Researcher: The target is Protein C10 from Aspidochirotida: MSLHMEPKLSLEDTKAALTDILDALLAPANKEKLDDARKVAGNDMMKMMHHVFPLVTKIQQEVIQKHGFGSEGEDAIKFVQTVRQYEIQDAEVAQLALRLKSNFLPPHPTMAPPQTP

The starting binder is: SKEENLRGLKMFLEIELPKAKEILKTDPKKASKIAHKLIFAILVIVEPEDMKDFEKIKKELEEIAKN

The predicted pose of the binder on its target:
């Protein structure tokens, strides 16, 4: 019984799952909703957490279910922990993970960088 | 900046943690689901070098998540 012996995805399966998440975030219907939410949030991290984070999280959770995870928040945590482990040893995972993380962050953290007081 | 993003995340968590604790009193499974989402946010957004600033709130969320 190998079911209990799957503590994490393989490296290649992790790359596939990350790629699928990023593709889903760019799908026209999802991107439209995310772009609208990002307009509301602007450069405000609190508003990103209120308006954008739930949308990205929902998409990610739906995608990872296709990759052998359940629908619980614990599953999303297990996935991210797996990504964190592989990104140390694989540059492609590191780049994919950075792209995923960027979807949770404001597009630019400063309002006017050339005009600092 | 990374500092501004992390400060905003911490402020968000400091507001949401008491709400989860209040929900825990009446609906432990709902509180646990909220805690899991907040733990997930920490793990996605906070790099290992910055995690020490979130450890206390993460541990409190983990206690709620056990339900």
């Amino acid at each position: 019984m190998s079911l209990h012996m799957e503590p994490k995805l393989s490296l290649e399966d992790t790359k596939a799952a990350l790629t699928d998440i990023l593709d889903a975030l760019l799908a026209p219907a999802n991107k439209e909703k995310l772009d609208d939410a990002r307009k509301v949030a602007g450069n405000d991290m609190m508003k990103m957490m209120h308006h954008v984070f739930p949308l990205v999280t929902k998409i990610q959770q739906e995608v990872i279910q296709k990759h052998g995870f359940g629908s619980e928040g614990e599953d999303a945590i297990k996935f991210v922990q797996t990504v964190r482990q592989y990104e140390i040893q694989d540059a492609e995972v590191a780049q994919l993970a950075l792209r995923l993380k960027s979807n949770f962050l404001p597009p630019h953290p400063t309002m006017a960088p050339p005009q600092t007081p | 900046s990374k500092e501004e993003n992390l400060r905003g995340l911490k402020m968000f968590l400091e507001i949401e943690l008491p709400k989860a604790k209040e929900i825990l009193k009446t609906d432990p499974k709902k509180a646990s689901k909220i805690a899991h989402k907040l733990i997930f946010a920490i793990l996605v957004i906070v790099e290992p070098e910055d995690m020490k600033d979130f450890e206390k709130i993460k541990k409190e969320l983990e206690e709620i998540a056990k339900n």

Modeller: All structures and binding outcomes discussed here come from computation, not from measurement.

Researcher: What happens when the binder's serine 1 goes to asparagine and proline 48 to tyrosine?

Modeller: The modelled interaction is essentially unchanged. Asn1 only grazes the target's His108, and Tyr48, like the proline, just brushes its Arg84. That arginine loses a salt bridge to the binder's Glu47 and a backbone hydrogen bond with Val44, yet with no clear cost. The starting design remains the baseline.

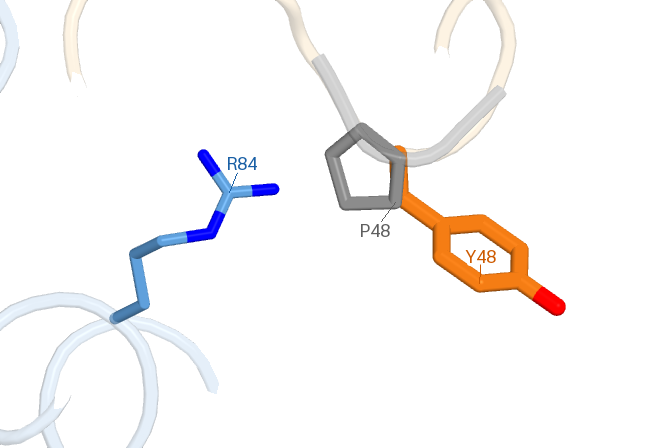
Proline 48 to tyrosine beside the target's Arg84, with the old side chain gray, the new one orange and target residues blue. These views use one predicted model apiece and draw its polar contacts as dashes; the discussion ignores those that don't recur across predictions.

Researcher: What about glycine 8 to serine with leucine 9 to aspartate, in the first helix?

Modeller: The modelled interface deteriorates sharply. Leu9 lies against the target's Met49, and Gly8 skims Met45 and Met46, but neither replacement holds a contact. The binder's Phe40 also leaves the target's Phe53. A charge probably suits this oily methionine patch poorly, though the serine may share the blame.

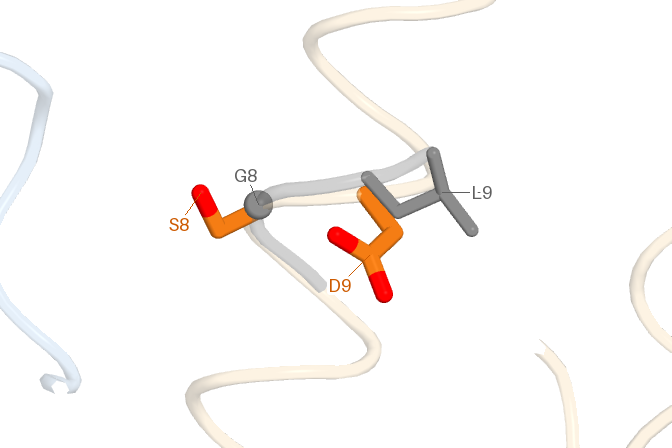
Leucine 9 to aspartate and glycine 8 to serine, with the old binder laid onto the new pose and no target residue near enough to draw.

Researcher: And phenylalanine 12 to valine, plus leucine 43 to lysine in the second helix?

Modeller: This mutant is less likely to bind, by the model. Phe12 spans the target's Met46, Met49 and His50, whereas valine keeps the methionines and adds Met45 but misses His50. Lys43 retains the leucine's contact with the target's Ile77 and its backbone hydrogen bond to Arg84. Either the missing ring or a positive charge near that arginine could be responsible.

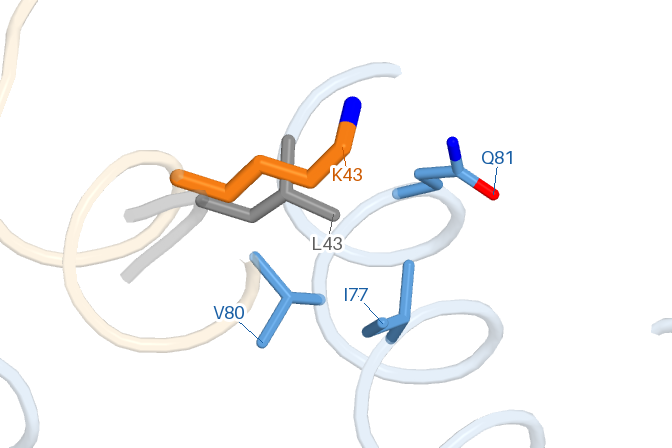
Leucine 43 to lysine, with the target's Ile77, Val80 and Gln81.

Researcher: Suppose glutamate 4 goes to aspartate and phenylalanine 12 to methionine.

Modeller: The modelled interaction gets weaker. Neither acid at position 4 steadily touches the target. Met12 reaches the target's Met46 and Met49 but not His50, and the binder's Leu9 and Ile45 both come off Met49. A flexible chain may fill this site less well than a flat ring, although the pair does not isolate that effect.

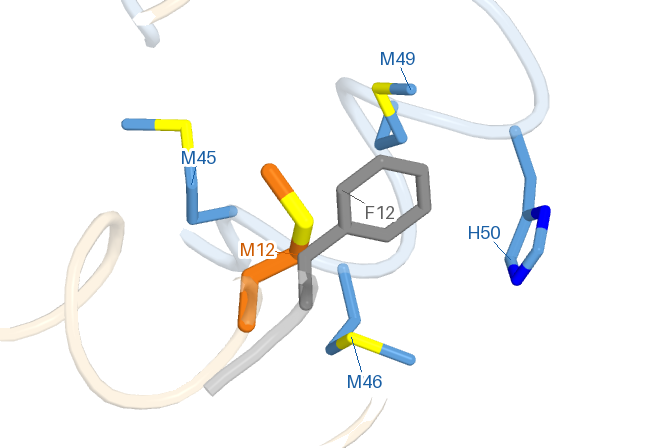
Phenylalanine 12 to methionine among the target's Met45, Met46, Met49 and His50.

Researcher: How does phenylalanine 12 to alanine fare with lysine 37 to leucine?

Modeller: Binding becomes less likely, by the model. Leu37 settles against the target's Phe53 and Thr57, where lysine only brushed Phe53. Ala12 gives up the target's His50, which hydrogen-bonds to the binder's Glu16 instead. The new contacts apparently cannot offset the losses, which include the binder's Leu9 on Met49 and Phe40 on Phe53.

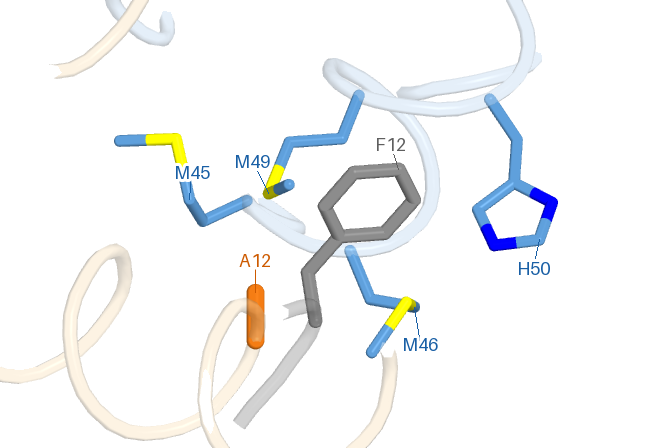
Phenylalanine 12 to alanine, with the target's Met45, Met46, Met49 and His50.

Researcher: What if phenylalanine 12 to methionine comes with isoleucine 39 to valine?

Modeller: The modelled interaction gets much weaker. Met12 again misses the target's His50, while Val39 still meets Ile77, as isoleucine does. The binder's Leu9 and Ile45 leave the target's Met49, and Phe40 leaves Phe53. Trimming two hydrophobic side chains may loosen the fit, but the contacts do not explain the size of the drop.

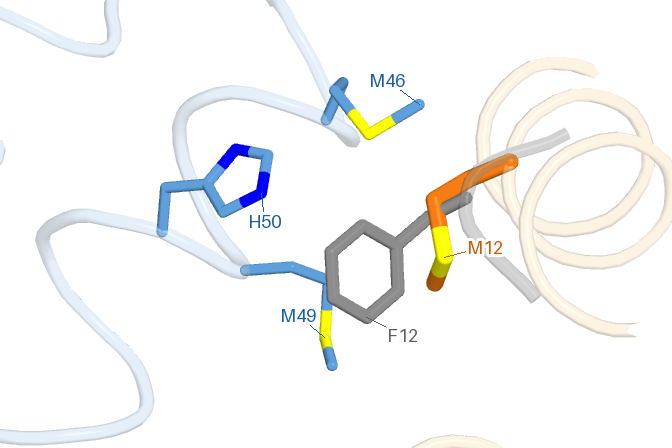
Phenylalanine 12 to methionine beside the target's Met46, Met49 and His50.

Researcher: And leucine 9 to isoleucine alone?

Modeller: The modelled interface deteriorates. Leucine rests on the target's Met49, whereas isoleucine loses it and only grazes Met45. The two are equally large and similarly oily, so shape seems to matter: isoleucine branches closer to the backbone.

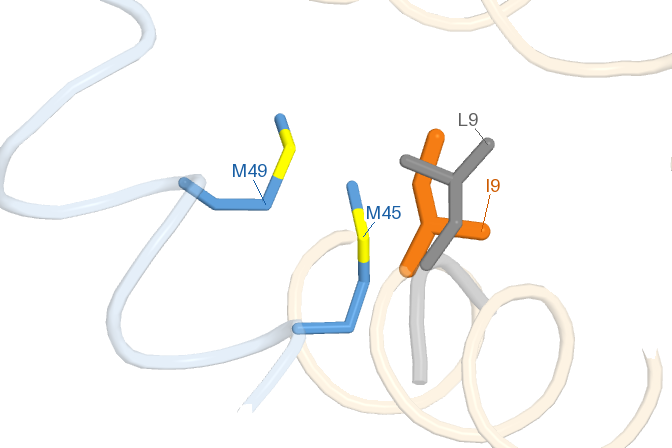
Leucine 9 to isoleucine near the target's Met45 and Met49.

Researcher: What does phenylalanine 40 to tyrosine do in the second helix?

Modeller: By the model, it is about as likely to bind as the baseline. Both rings sit among the target's Phe53, Thr57, Gln60, Ala76, Val80 and Phe104. The hydroxyl adds a hydrogen bond to Gln60, perhaps only repaying the cost of leaving water. The mutation is not kept.

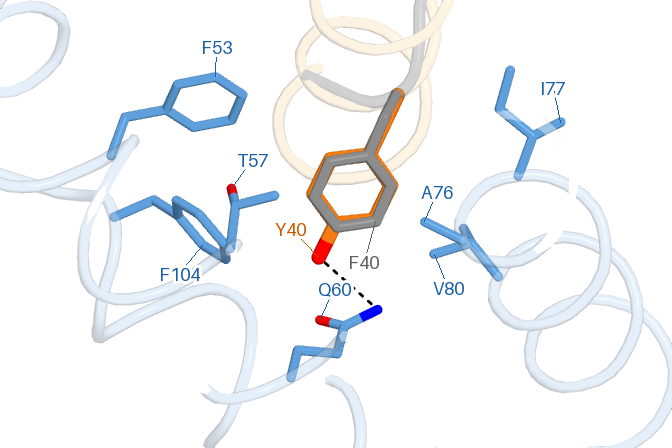
Phenylalanine 40 to tyrosine amid the target's Phe53, Thr57, Gln60, Ala76, Ile77, Val80 and Phe104.

Researcher: And phenylalanine 40 to histidine?

Modeller: The modelled interaction gets stronger, and this mutant becomes the baseline. His40 keeps the target's Phe53, Thr57, Ala76 and Phe104, gives up Val80, and swaps packing against Gln60 for a hydrogen bond. Tyrosine makes such a bond without benefit, so the advantage may lie in offering a polar atom from a smaller ring.

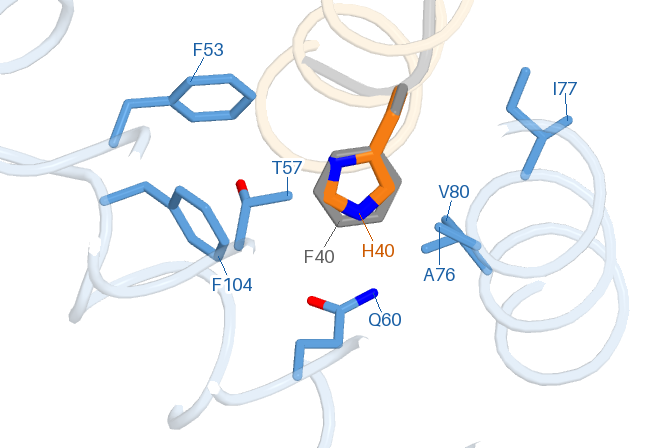
Phenylalanine 40 to histidine amid the target's Phe53, Thr57, Gln60, Ala76, Ile77, Val80 and Phe104.

Researcher: With His40 in place, what about valine 44 to methionine?

Modeller: The modelled interface holds level. Methionine keeps valine's contacts with the target's Val80 and Phe104 and extends to Leu100. However, the binder's His40 loses Phe104 and its Phe12 loses Met46, so gains and losses may cancel. Val44 stays.

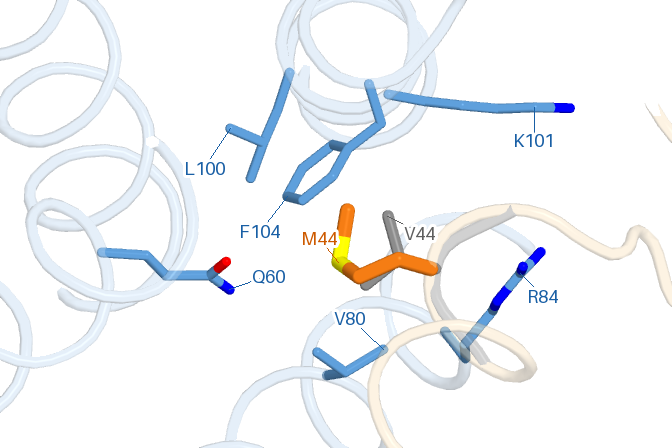
Valine 44 to methionine, with the target's Gln60, Val80, Arg84, Leu100, Lys101 and Phe104.

Researcher: How about glutamate 4 to glutamine?

Modeller: The modelled interaction stays much the same, as does the baseline. Glutamate merely skims the target's Met45 and glutamine has no lasting contact, so this charge seems to contribute little.

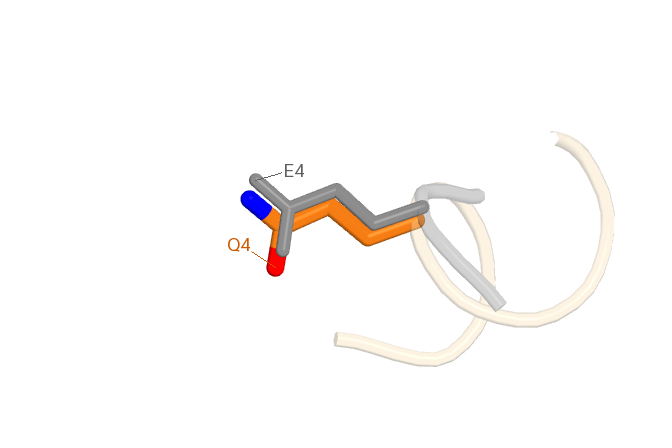
Glutamate 4 to glutamine, with no target residue close enough to show.

Researcher: And phenylalanine 12 to tyrosine?

Modeller: The likelihood of binding hardly moves, by the model. Tyrosine covers the same target residues, Met46, Met49 and His50, though the binder's His40 slips off Phe104. This supports the idea that an aromatic ring suits position 12. Phe12 is retained.

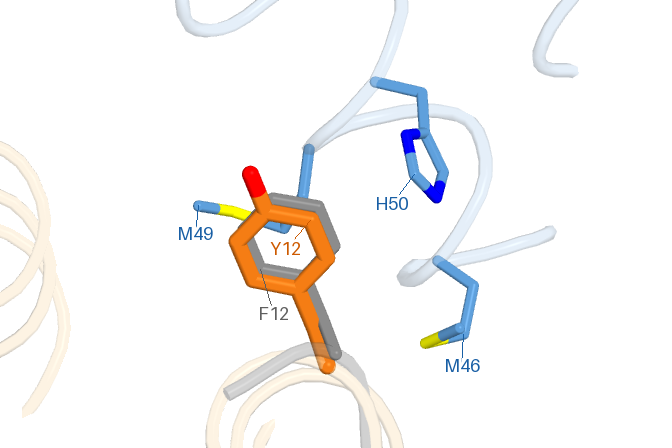
Phenylalanine 12 to tyrosine beside the target's Met46, Met49 and His50.

Researcher: What comes of leucine 9 to glutamine with glutamate 16 to lysine?

Modeller: The modelled interaction weakens. Gln9 keeps the target's Met49 and adds Met45, while Lys16 loses glutamate's faint contact with His50. The binder's Phe12 leaves the target's Met46, and His40 leaves Phe53 and Phe104. A polar amide may be a poor partner for methionines, but the charge reversal could also matter.

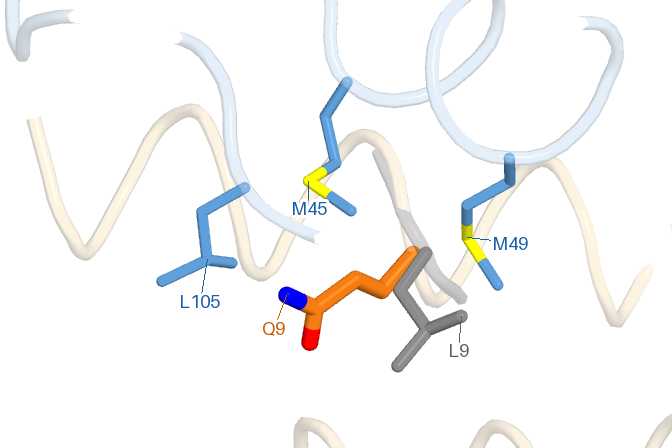
Leucine 9 to glutamine near the target's Met45, Met49 and Leu105.

Researcher: And leucine 9 to tryptophan with histidine 40 to tyrosine?

Modeller: This mutant is far less likely to bind, by the model. Trp9 still meets the target's Met49. Tyr40 keeps the hydrogen bond to Gln60 but trades Phe53 and Phe104 for packing on Gln60 and Val80. The binder's Leu43 also loses the target's Ile77, and Ile45 loses Met45. Two larger rings may disturb how the helices sit, and their effects cannot be separated.

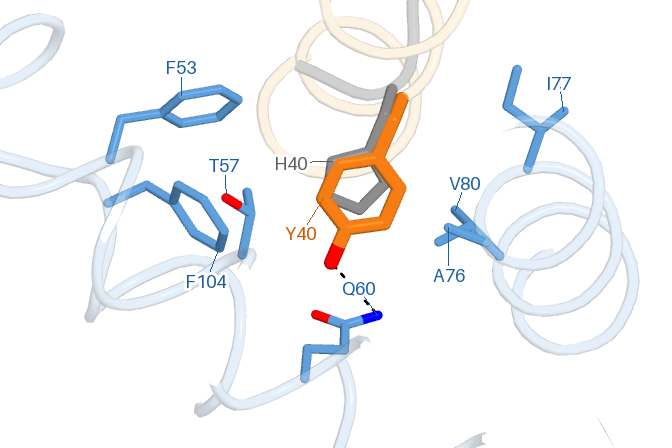
Histidine 40 to tyrosine amid the target's Phe53, Thr57, Gln60, Ala76, Ile77, Val80 and Phe104.

Researcher: What about glycine 8 to tyrosine with lysine 37 to valine?

Modeller: The modelled interface deteriorates. Where glycine skims the target's Met45 and Met46, tyrosine lies against Met45, Pro109, Thr110 and Met111. Val37, like lysine, only brushes the target's Phe53. Meanwhile, the binder's Ile45 loses Met45 and Phe104, and Asn5 loses Pro106. The new ring may displace more useful packing, though valine, a poor helix former, could contribute.

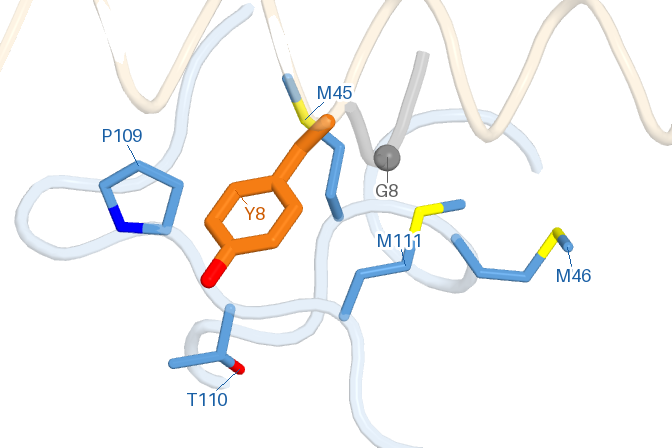
Glycine 8 to tyrosine, with the target's Met45, Met46, Pro109, Thr110 and Met111.

Researcher: And glutamate 3 to lysine with leucine 43 to aspartate?

Modeller: The modelled interaction strengthens, and both mutations enter the baseline. Position 3 has no steady target contact either way. Asp43 keeps the backbone hydrogen bond to the target's Arg84 but gives up Ile77, and the binder's His40 leaves Phe53. The contacts do not explain the gain. A negative charge near Arg84 might help, but no salt bridge from Asp43 appears, and neither mutation is tested alone.

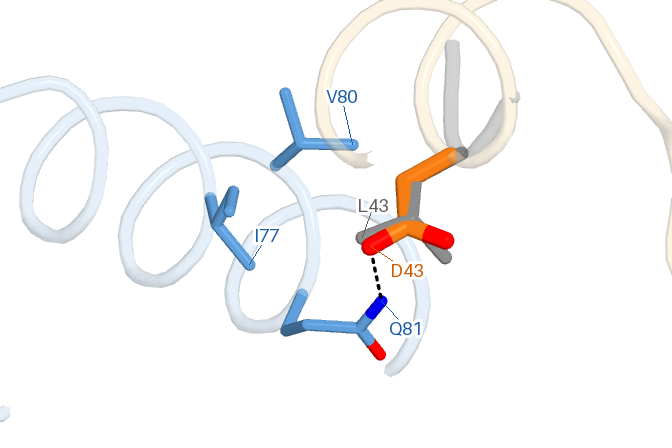
Leucine 43 to aspartate, with the target's Ile77, Val80 and Gln81.

Researcher: Which design comes out best overall?

Modeller: That mutant, which carries Lys3, His40 and Asp43. By the model, it is far more likely to bind than the starting design, and its interface is confidently predicted. Its sequence is: SKKENLRGLKMFLEIELPKAKEILKTDPKKASKIAHKLIHAIDVIVEPEDMKDFEKIKKELEEIAKN

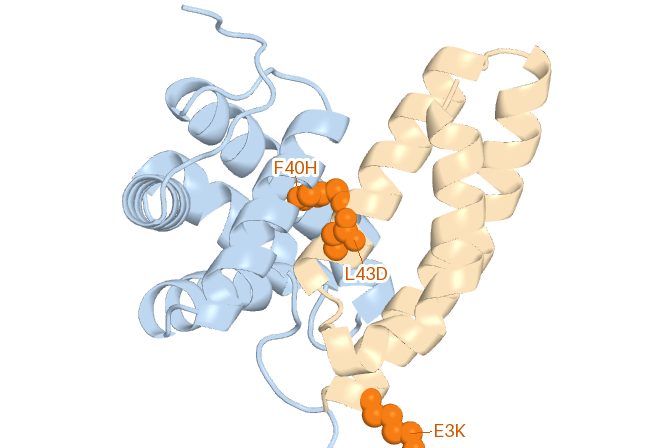
The whole final complex, with the target pale blue, the binder pale orange and side chains that differ from the start as orange spheres.

Researcher: So what does this target want from a binder?

Modeller: In the binder's first helix, the predictions favor leucine at 9 against the target's Met49, and phenylalanine or tyrosine at 12 across Met46, Met49 and His50. In the second, they favor histidine at 40, a compact ring that hydrogen-bonds to the target's Gln60, and valine or methionine at 44 against Val80 and Phe104. The binder's His36 and Ile39 cover the target's Ile77, backbone groups from 43 to 46 engage Arg84 and Lys101, and Glu47 forms salt bridges with both. Aspartate at 43 is favored together with lysine at 3.

The predictions argue against replacing Leu9, losing the ring at 12 or adding bulk at 8, although only the first has support from a single mutation. Extra contacts alone do not reliably strengthen the modelled interaction.